The target is a bacterial DNA polymerase beta domain protein region.

Target sequence: MTPSIESDPILRAFLERIASVRPLIKRIVLFGSRARGTHRSDSDYDVLLVVSRKDDALLDVLYDAVMDVLLEHGRLVSLKVFPEREFSRLQSLRSPFMEHVNREGVLIG

Starting minibinder sequence: NLFALLPGEEGRRAAAEFLTRLGFKENQIEQALKLLDKLRRAVESGEVTSREEIDFAYQAIIDNAQ

In silico complex, binder last:
């Protein structure tokens, strides 16, 4: 993880606001233009979450955090939420999406 | 406006169809609808009152999936 990503106030705010459900999250990966360093200053954050189980209570906390960051910081953290089993299956299939994430993704939690 | 549609199941279905016509992918539609509903609730509760802030948030959610 680069120092600029580690200290990014948007990512820190998001990670702080999901702390209550952190035990249910196996992996947090930044991908897309902000992971590549090709972003504009107003670009969204593309974040992949690998979770134990994708249930409504977990999703509600995650999207509350997305909304709070959007309203407070003016940036959208756009989520891809995968149960661990589905993430593993997509990796084994080497889907185009997973190749993209593997090539440029940055583990941030 | 999509806010007017969100409280009901029929309205949610119409909003999903509208977003599909705008070119949203299926997985992005679900995220957009969840976020728009949360924004609507924040406006209704008085948590957010600035029209400029509301319009910015609304447009950010809509633009993300294109």
């Amino acid at each position: 993880m680069t120092p600029s990503i580690e200290s990014d106030p948007i990512l820190r705010a998001f990670l702080e606001r999901i702390a209550s459900v952190r035990p249910l999250i196996k992996r947090i990966v930044l991908f897309g233009s902000r992971a590549r360093g090709t972003h504009r200053s107003d670009s969204d954050y593309d974040v992949l979450l690998v979770v134990s189980r994708k249930d409504d209570a977990l999703l509600d906390v995650l999207y509350d955090a997305v909304m709070d960051v959007l309203l407070e910081h003016g940036r959208l953290v756009s989520l891809k939420v995968f149960p661990e089993r589905e993430f593993s299956r997509l990796q084994s299939l080497r889907s185009p999406f997973m190749e993209h994430v593997n090539r440029e993704g940055v583990l941030i939690g | 406006n999509l806010f007017a549609l969100l409280p009901g199941e029929e309205g949610r279905r119409a909003a999903a169809e509208f977003l599909t016509r705008l070119g949203f992918k299926e997985n992005q539609i679900e995220q957009a609808l969840k976020l728009l509903d949360k924004l609507r609730r924040a406006v209704e509760s008085g948590e957010v009152t600035s029209r400029e802030e509301i319009d910015f948030a609304y447009q950010a959610i809509i633009d993300n999936a294109q």

All structures and binding effects here are computed rather than measured, and may be mistaken.

## Round 1: E17D and F56N

What follows from making E17D in the binder's first helix and F56N in its second?

Result: The pair is predicted to be beneficial and becomes the template, the design that subsequent substitutions build on. D17 rests against target P96, whereas E17 had no steady partner. F56 lay against target G74, while N56 only grazes it and L70. Binder F24 also gains contact with target K80, F82 and F97. Neither substitution can be credited alone.

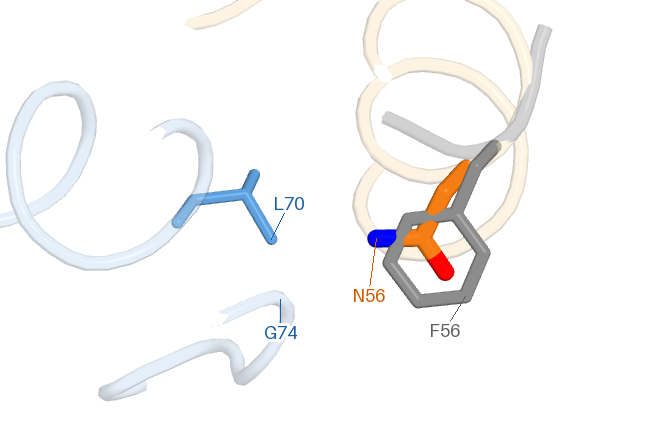
F56N near target L70 and G74, with the old side chain gray, the new one orange and target residues blue. Only one of the repeated predictions is pictured each time, with dashes for its possible hydrogen bonds; the text counts only contacts that most of the models share.

## Round 2: Q31E and L35V

How does the template respond to Q31E and L35V, both in helix 1?

Result: Binding is predicted to weaken greatly, and no reliable pose emerges. In the template, Q31 lies against target Y63 and hydrogen-bonds to S78 and the L79 backbone, while L35 nestles against target Y63, V66 and M67. Glutamate lacks the amide's hydrogen-bond donor and valine has less reach, so either could be responsible.

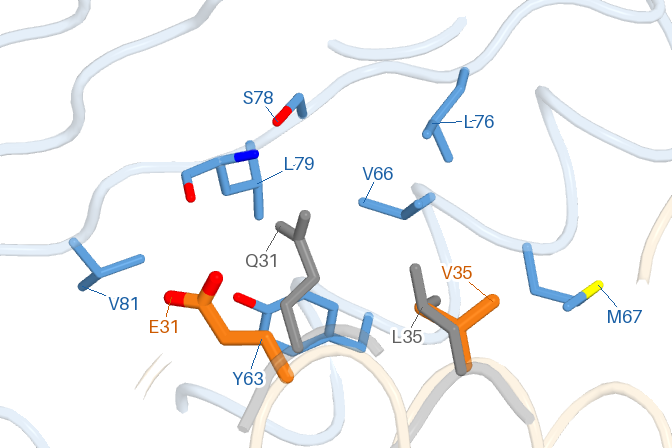
Q31E and L35V with target Y63, V66, M67, S78 and L79.

## Round 3: Q31D

What does Q31D do by itself?

Result: It is predicted to be strongly deleterious. D31 touches and hydrogen-bonds to target Y63, but the bonds to S78 and L79 disappear, the binder shifts, and its F24 loses its contacts. Aspartate is probably too short, and lacks the donor, to engage the target's strand as glutamine does.

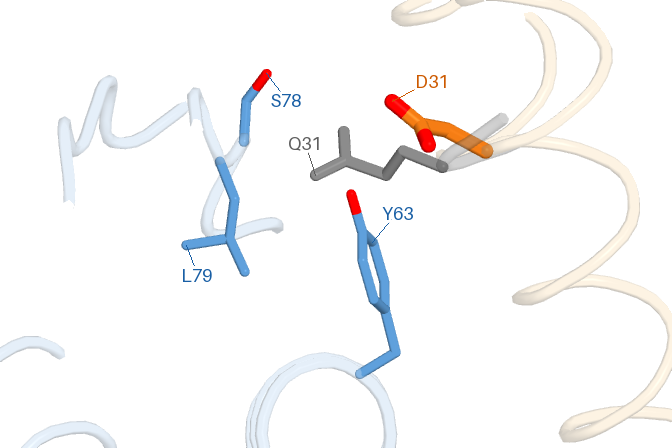
Q31D with target Y63, S78 and L79.

## Round 4: L35Y

What happens with L35Y alone?

Result: The substitution is predicted to weaken binding sharply. The variant has no dependable pose. The hydrophobic patch of target Y63, V66 and M67 that accommodates leucine may not admit a large ring with a polar tip.

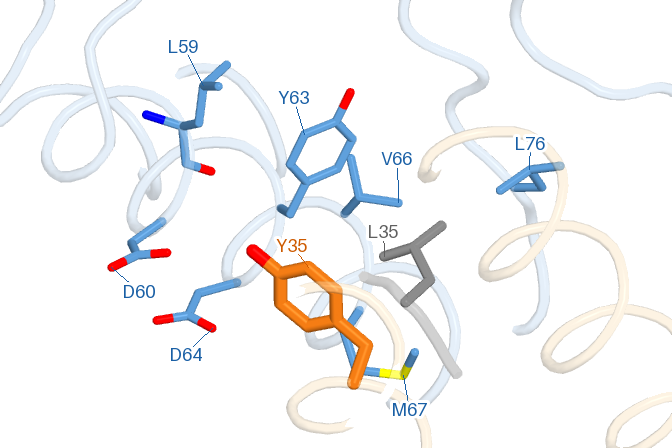
L35Y with target Y63, V66 and M67.

## Round 5: D17K and Q31R

How do D17K and Q31R, two positive charges in helix 1, affect binding?

Result: Together they are predicted to be highly deleterious, leaving the binder's placement uncertain. D17 had touched target P96, and Q31 had bonded to target S78 and L79. Arginine may be too long for that site, though the charge reversal at 17 could also contribute.

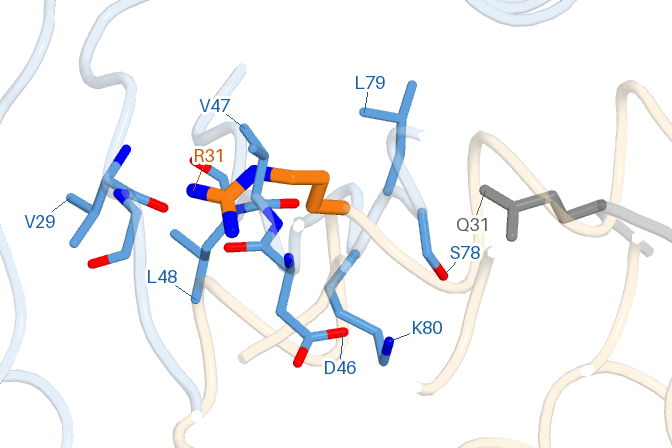
Q31R, overlaid on the template's pose, with target S78, L79 and K80.

## Round 6: A57Q

What is the effect of A57Q in helix 2?

Result: Binding is predicted to weaken substantially. A57 sits against target L70, and with glutamine no convincing pose is found. This suggests a close, nonpolar fit with little room for a longer, polar side chain.

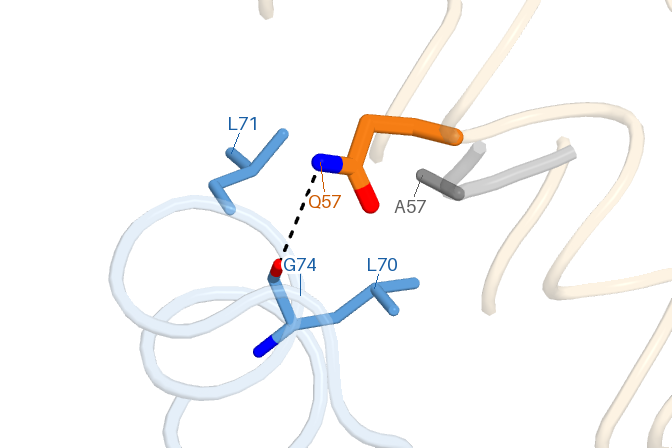
A57Q with target L70, L71 and G74.

## Round 7: E53K

Does reversing a charge in helix 2 with E53K matter?

Result: E53K is predicted to strengthen binding and joins the template. E53 had no steady partner, K53 only brushes target L71, and a salt bridge from binder E30 to target K54 drops out. These contacts do not explain the gain.

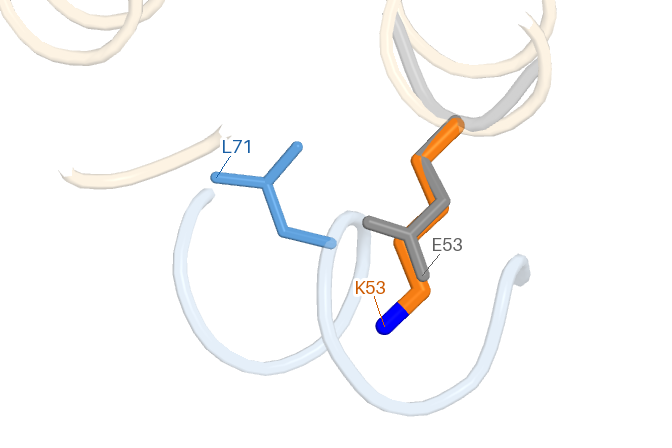
E53K with target L71.

## Round 8: L35M

How does L35M, which exchanges one hydrophobic side chain for another, fare?

Result: It is predicted to be severely deleterious. M35 still meets target Y63, V66 and M67, but the binder moves and its Q31 loses hold of target S78 and L79. Leucine's particular shape seems to keep that neighboring glutamine in register.

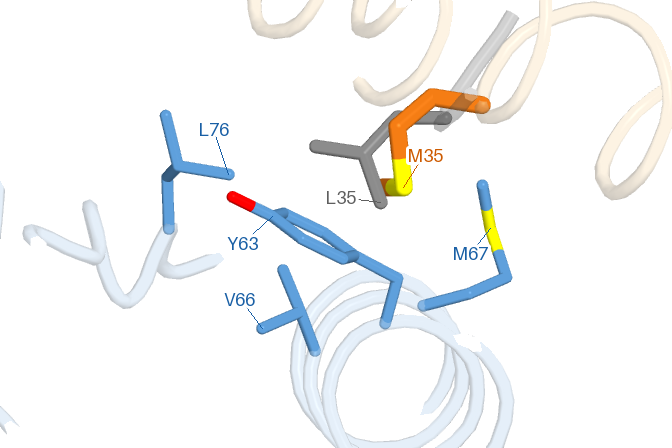
L35M with target Y63, V66 and M67.

## Round 9: L35A and K53S

What comes of shortening two side chains with L35A and K53S?

Result: The combination is predicted to weaken binding greatly, with no trustworthy pose. Alanine would leave much of the target's Y63, V66 and M67 patch uncovered. K53 only skimmed target L71, but its replacement may matter too, given round 7.

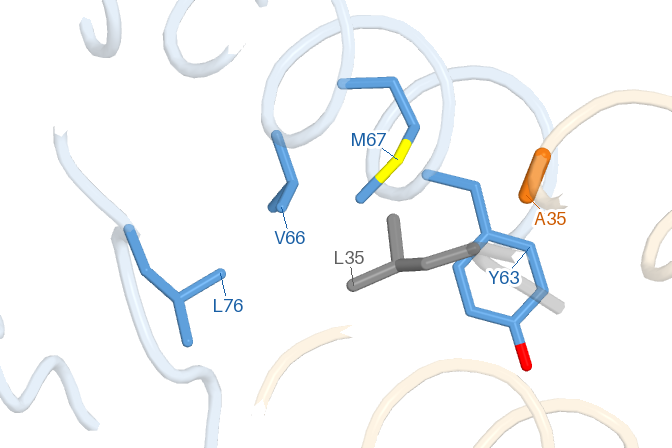
L35A with target Y63, V66 and M67.

## Round 10: F24Y

What does adding a hydroxyl through F24Y in helix 1 do?

Result: It is predicted to be neutral, so the template keeps F24. Y24 lies against target K80, while F24 shows no steady contact in this comparison, despite its gains in round 1. Either aromatic ring appears acceptable.

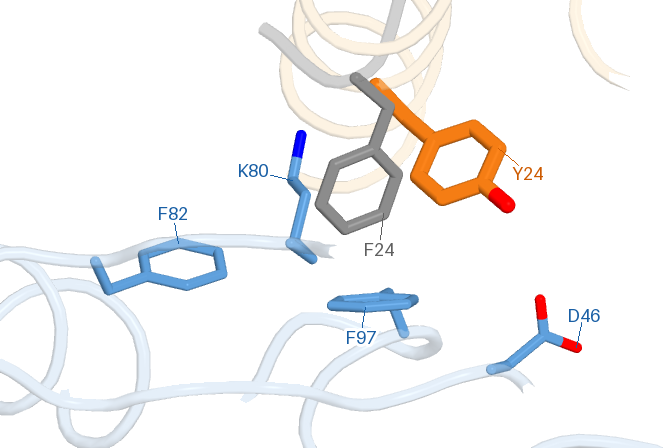
F24Y with target K80, F82 and F97.

## Round 11: Q31M and L35Y

What happens when Q31M accompanies L35Y?

Result: The pair is predicted to be strongly deleterious. No reliable pose forms, as with L35Y alone, so methionine's own effect is unknown. Its side chain could not reproduce the hydrogen bonds from Q31 to target S78 and L79.

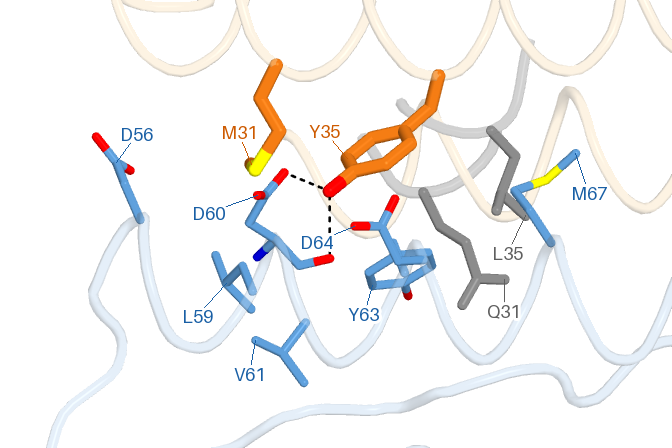
Q31M and L35Y with target D60, Y63, D64 and M67.

## Round 12: N64Y

How does N64Y, near the end of helix 2, change things?

Result: It is predicted to weaken binding by a wide margin. N64 touches target L76 and hydrogen-bonds to D44 and S78. Y64 leans on L76 and S78 without those bonds, and binder Q31 trades its bonds to target S78 and L79 for one to Y63. The ring apparently disrupts a polar network shared by both binder helices.

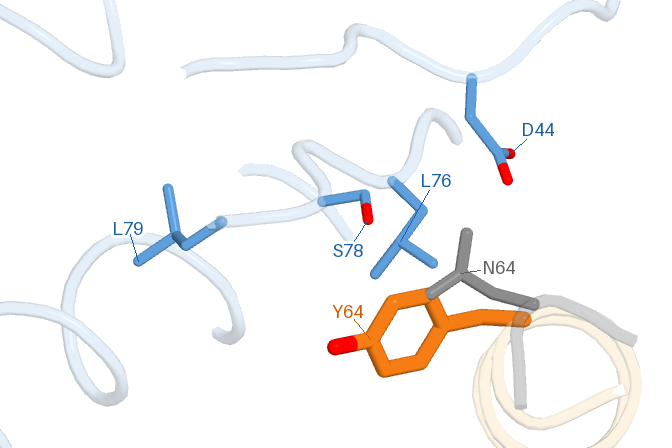
N64Y with target D44, L76, S78 and L79.

## Round 13: N27D and L39H

What do N27D and L39H in helix 1 do together?

Result: They are predicted to be very deleterious, and the pose becomes uncertain. N27 lightly touched target K80, and L39 rested on target M67. Polar histidine may suit that methionine poorly, but the two effects cannot be separated.

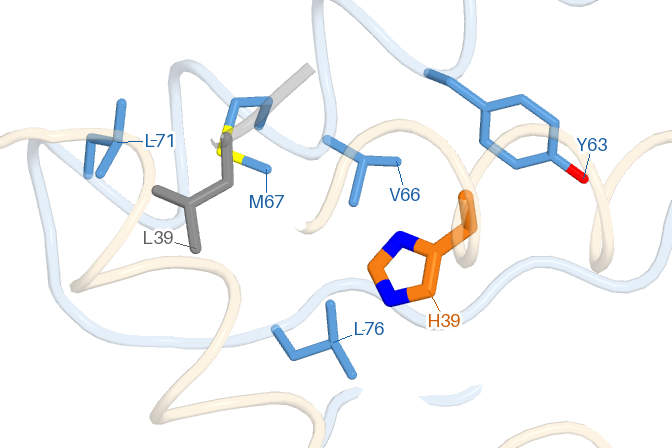
L39H, overlaid on the template's pose, with target V66, M67 and L71.

## Round 14: G23E

What follows from giving helix 1 another side chain with G23E?

Result: G23E is predicted to be beneficial and enters the template. Glycine had no steady contact, whereas E23 forms a salt bridge with target R89 and lies against L90, apparently outweighing repulsion from nearby E86. Binder R12 gains a hydrogen bond to the target's L93 backbone, and binder R13 and A16 meet target P96 and S95, respectively. Replacing glycine may also steady the helix.

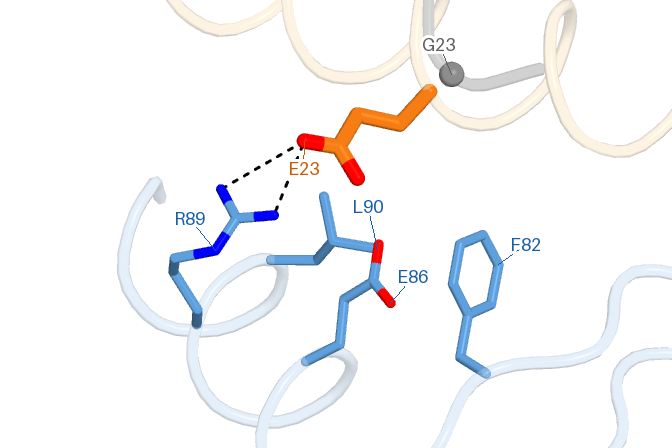
G23E with target E86, R89 and L90.

## Round 15: R21K and L35F

How does the template take R21K with L35F?

Result: Binding is predicted to weaken drastically, and no credible pose remains. R21 had rested on target F97, and L35 on target Y63, V66 and M67. Phenylalanine may fit poorly, as tyrosine seems to, although R21K is not tested separately.

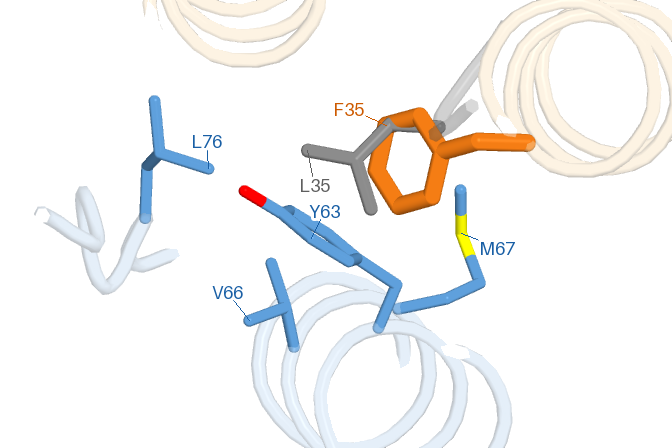
L35F with target Y63, V66 and M67.

## Round 16: A16S

What is the effect of A16S in helix 1?

Result: The substitution is predicted to be neutral and is not retained. A16 touches target L93 and S95, while S16 keeps only S95. Either small side chain seems to serve.

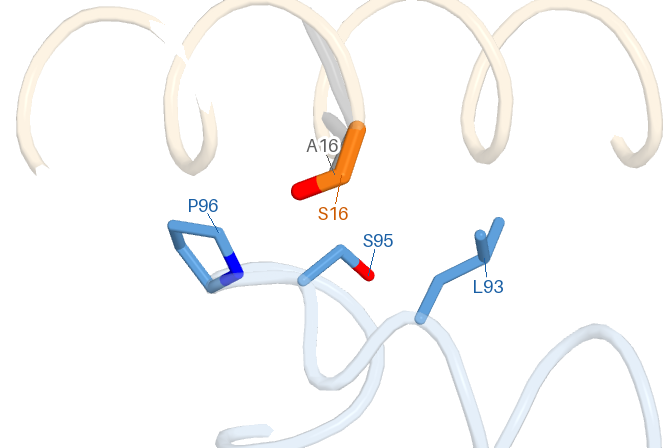
A16S with target L93, S95 and P96.

## Round 17: R12D and L39V

What do R12D and L39V, far apart on helix 1, do?

Result: The pair is predicted to be neutral, leaving the template unchanged. D12 gives up arginine's bond to the target's L93 backbone but also its repulsion from R94. V39 still contacts target M67. Binder Q31 swaps its bond to target S78 for one to the V77 backbone, among other small rearrangements. Gains and losses may cancel.

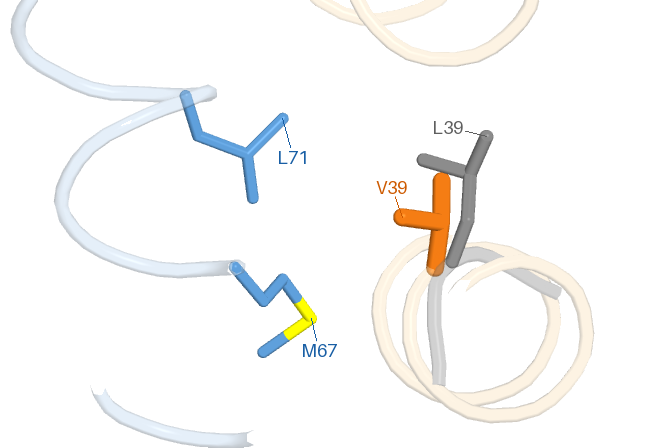
L39V with target M67 and L71.

## What the target wants

The best design is the round 14 template, carrying E17D, G23E, E53K and F56N. It is predicted to bind far better than the start, with a confidently modelled interface.

Final sequence: NLFALLPGEEGRRAAADFLTRLEFKENQIEQALKLLDKLRRAVESGEVTSREKIDNAYQAIIDNAQ

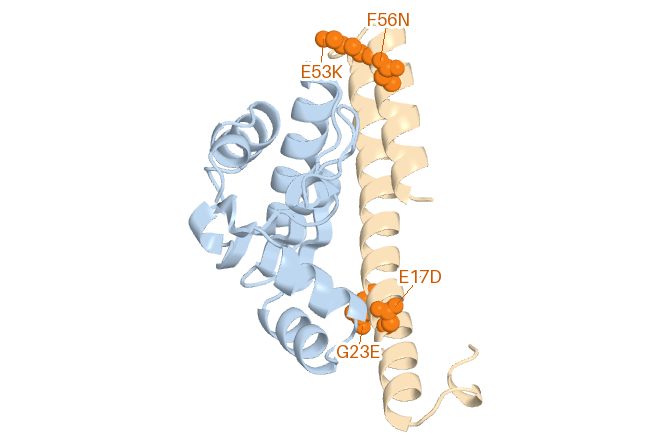
The final complex, with the target pale blue, the binder pale orange and the substituted side chains as orange spheres.

The predictions favor a core of leucine at binder position 35, against target Y63, V66 and M67, and amides at 31 and 64, hydrogen-bonding around target S78. They also favor small alanine at 57 against target L70. A hydrophobic residue suits 39 beside target M67, and binder K38, never varied, pairs with target D60 and D64.

Earlier in helix 1, the predictions favor glutamate at 23 opposite target R89, and accept either tested aromatic at 24 and either small residue at 16. K53 is favored for unclear reasons, and D17 and N56 are supported only as a pair.

The changes to avoid, by these predictions, are aromatics or methionine at 35, aspartate at 31, glutamine at 57 and tyrosine at 64. Other replacements at 31 and 35 also fare badly, but are seen only in combinations.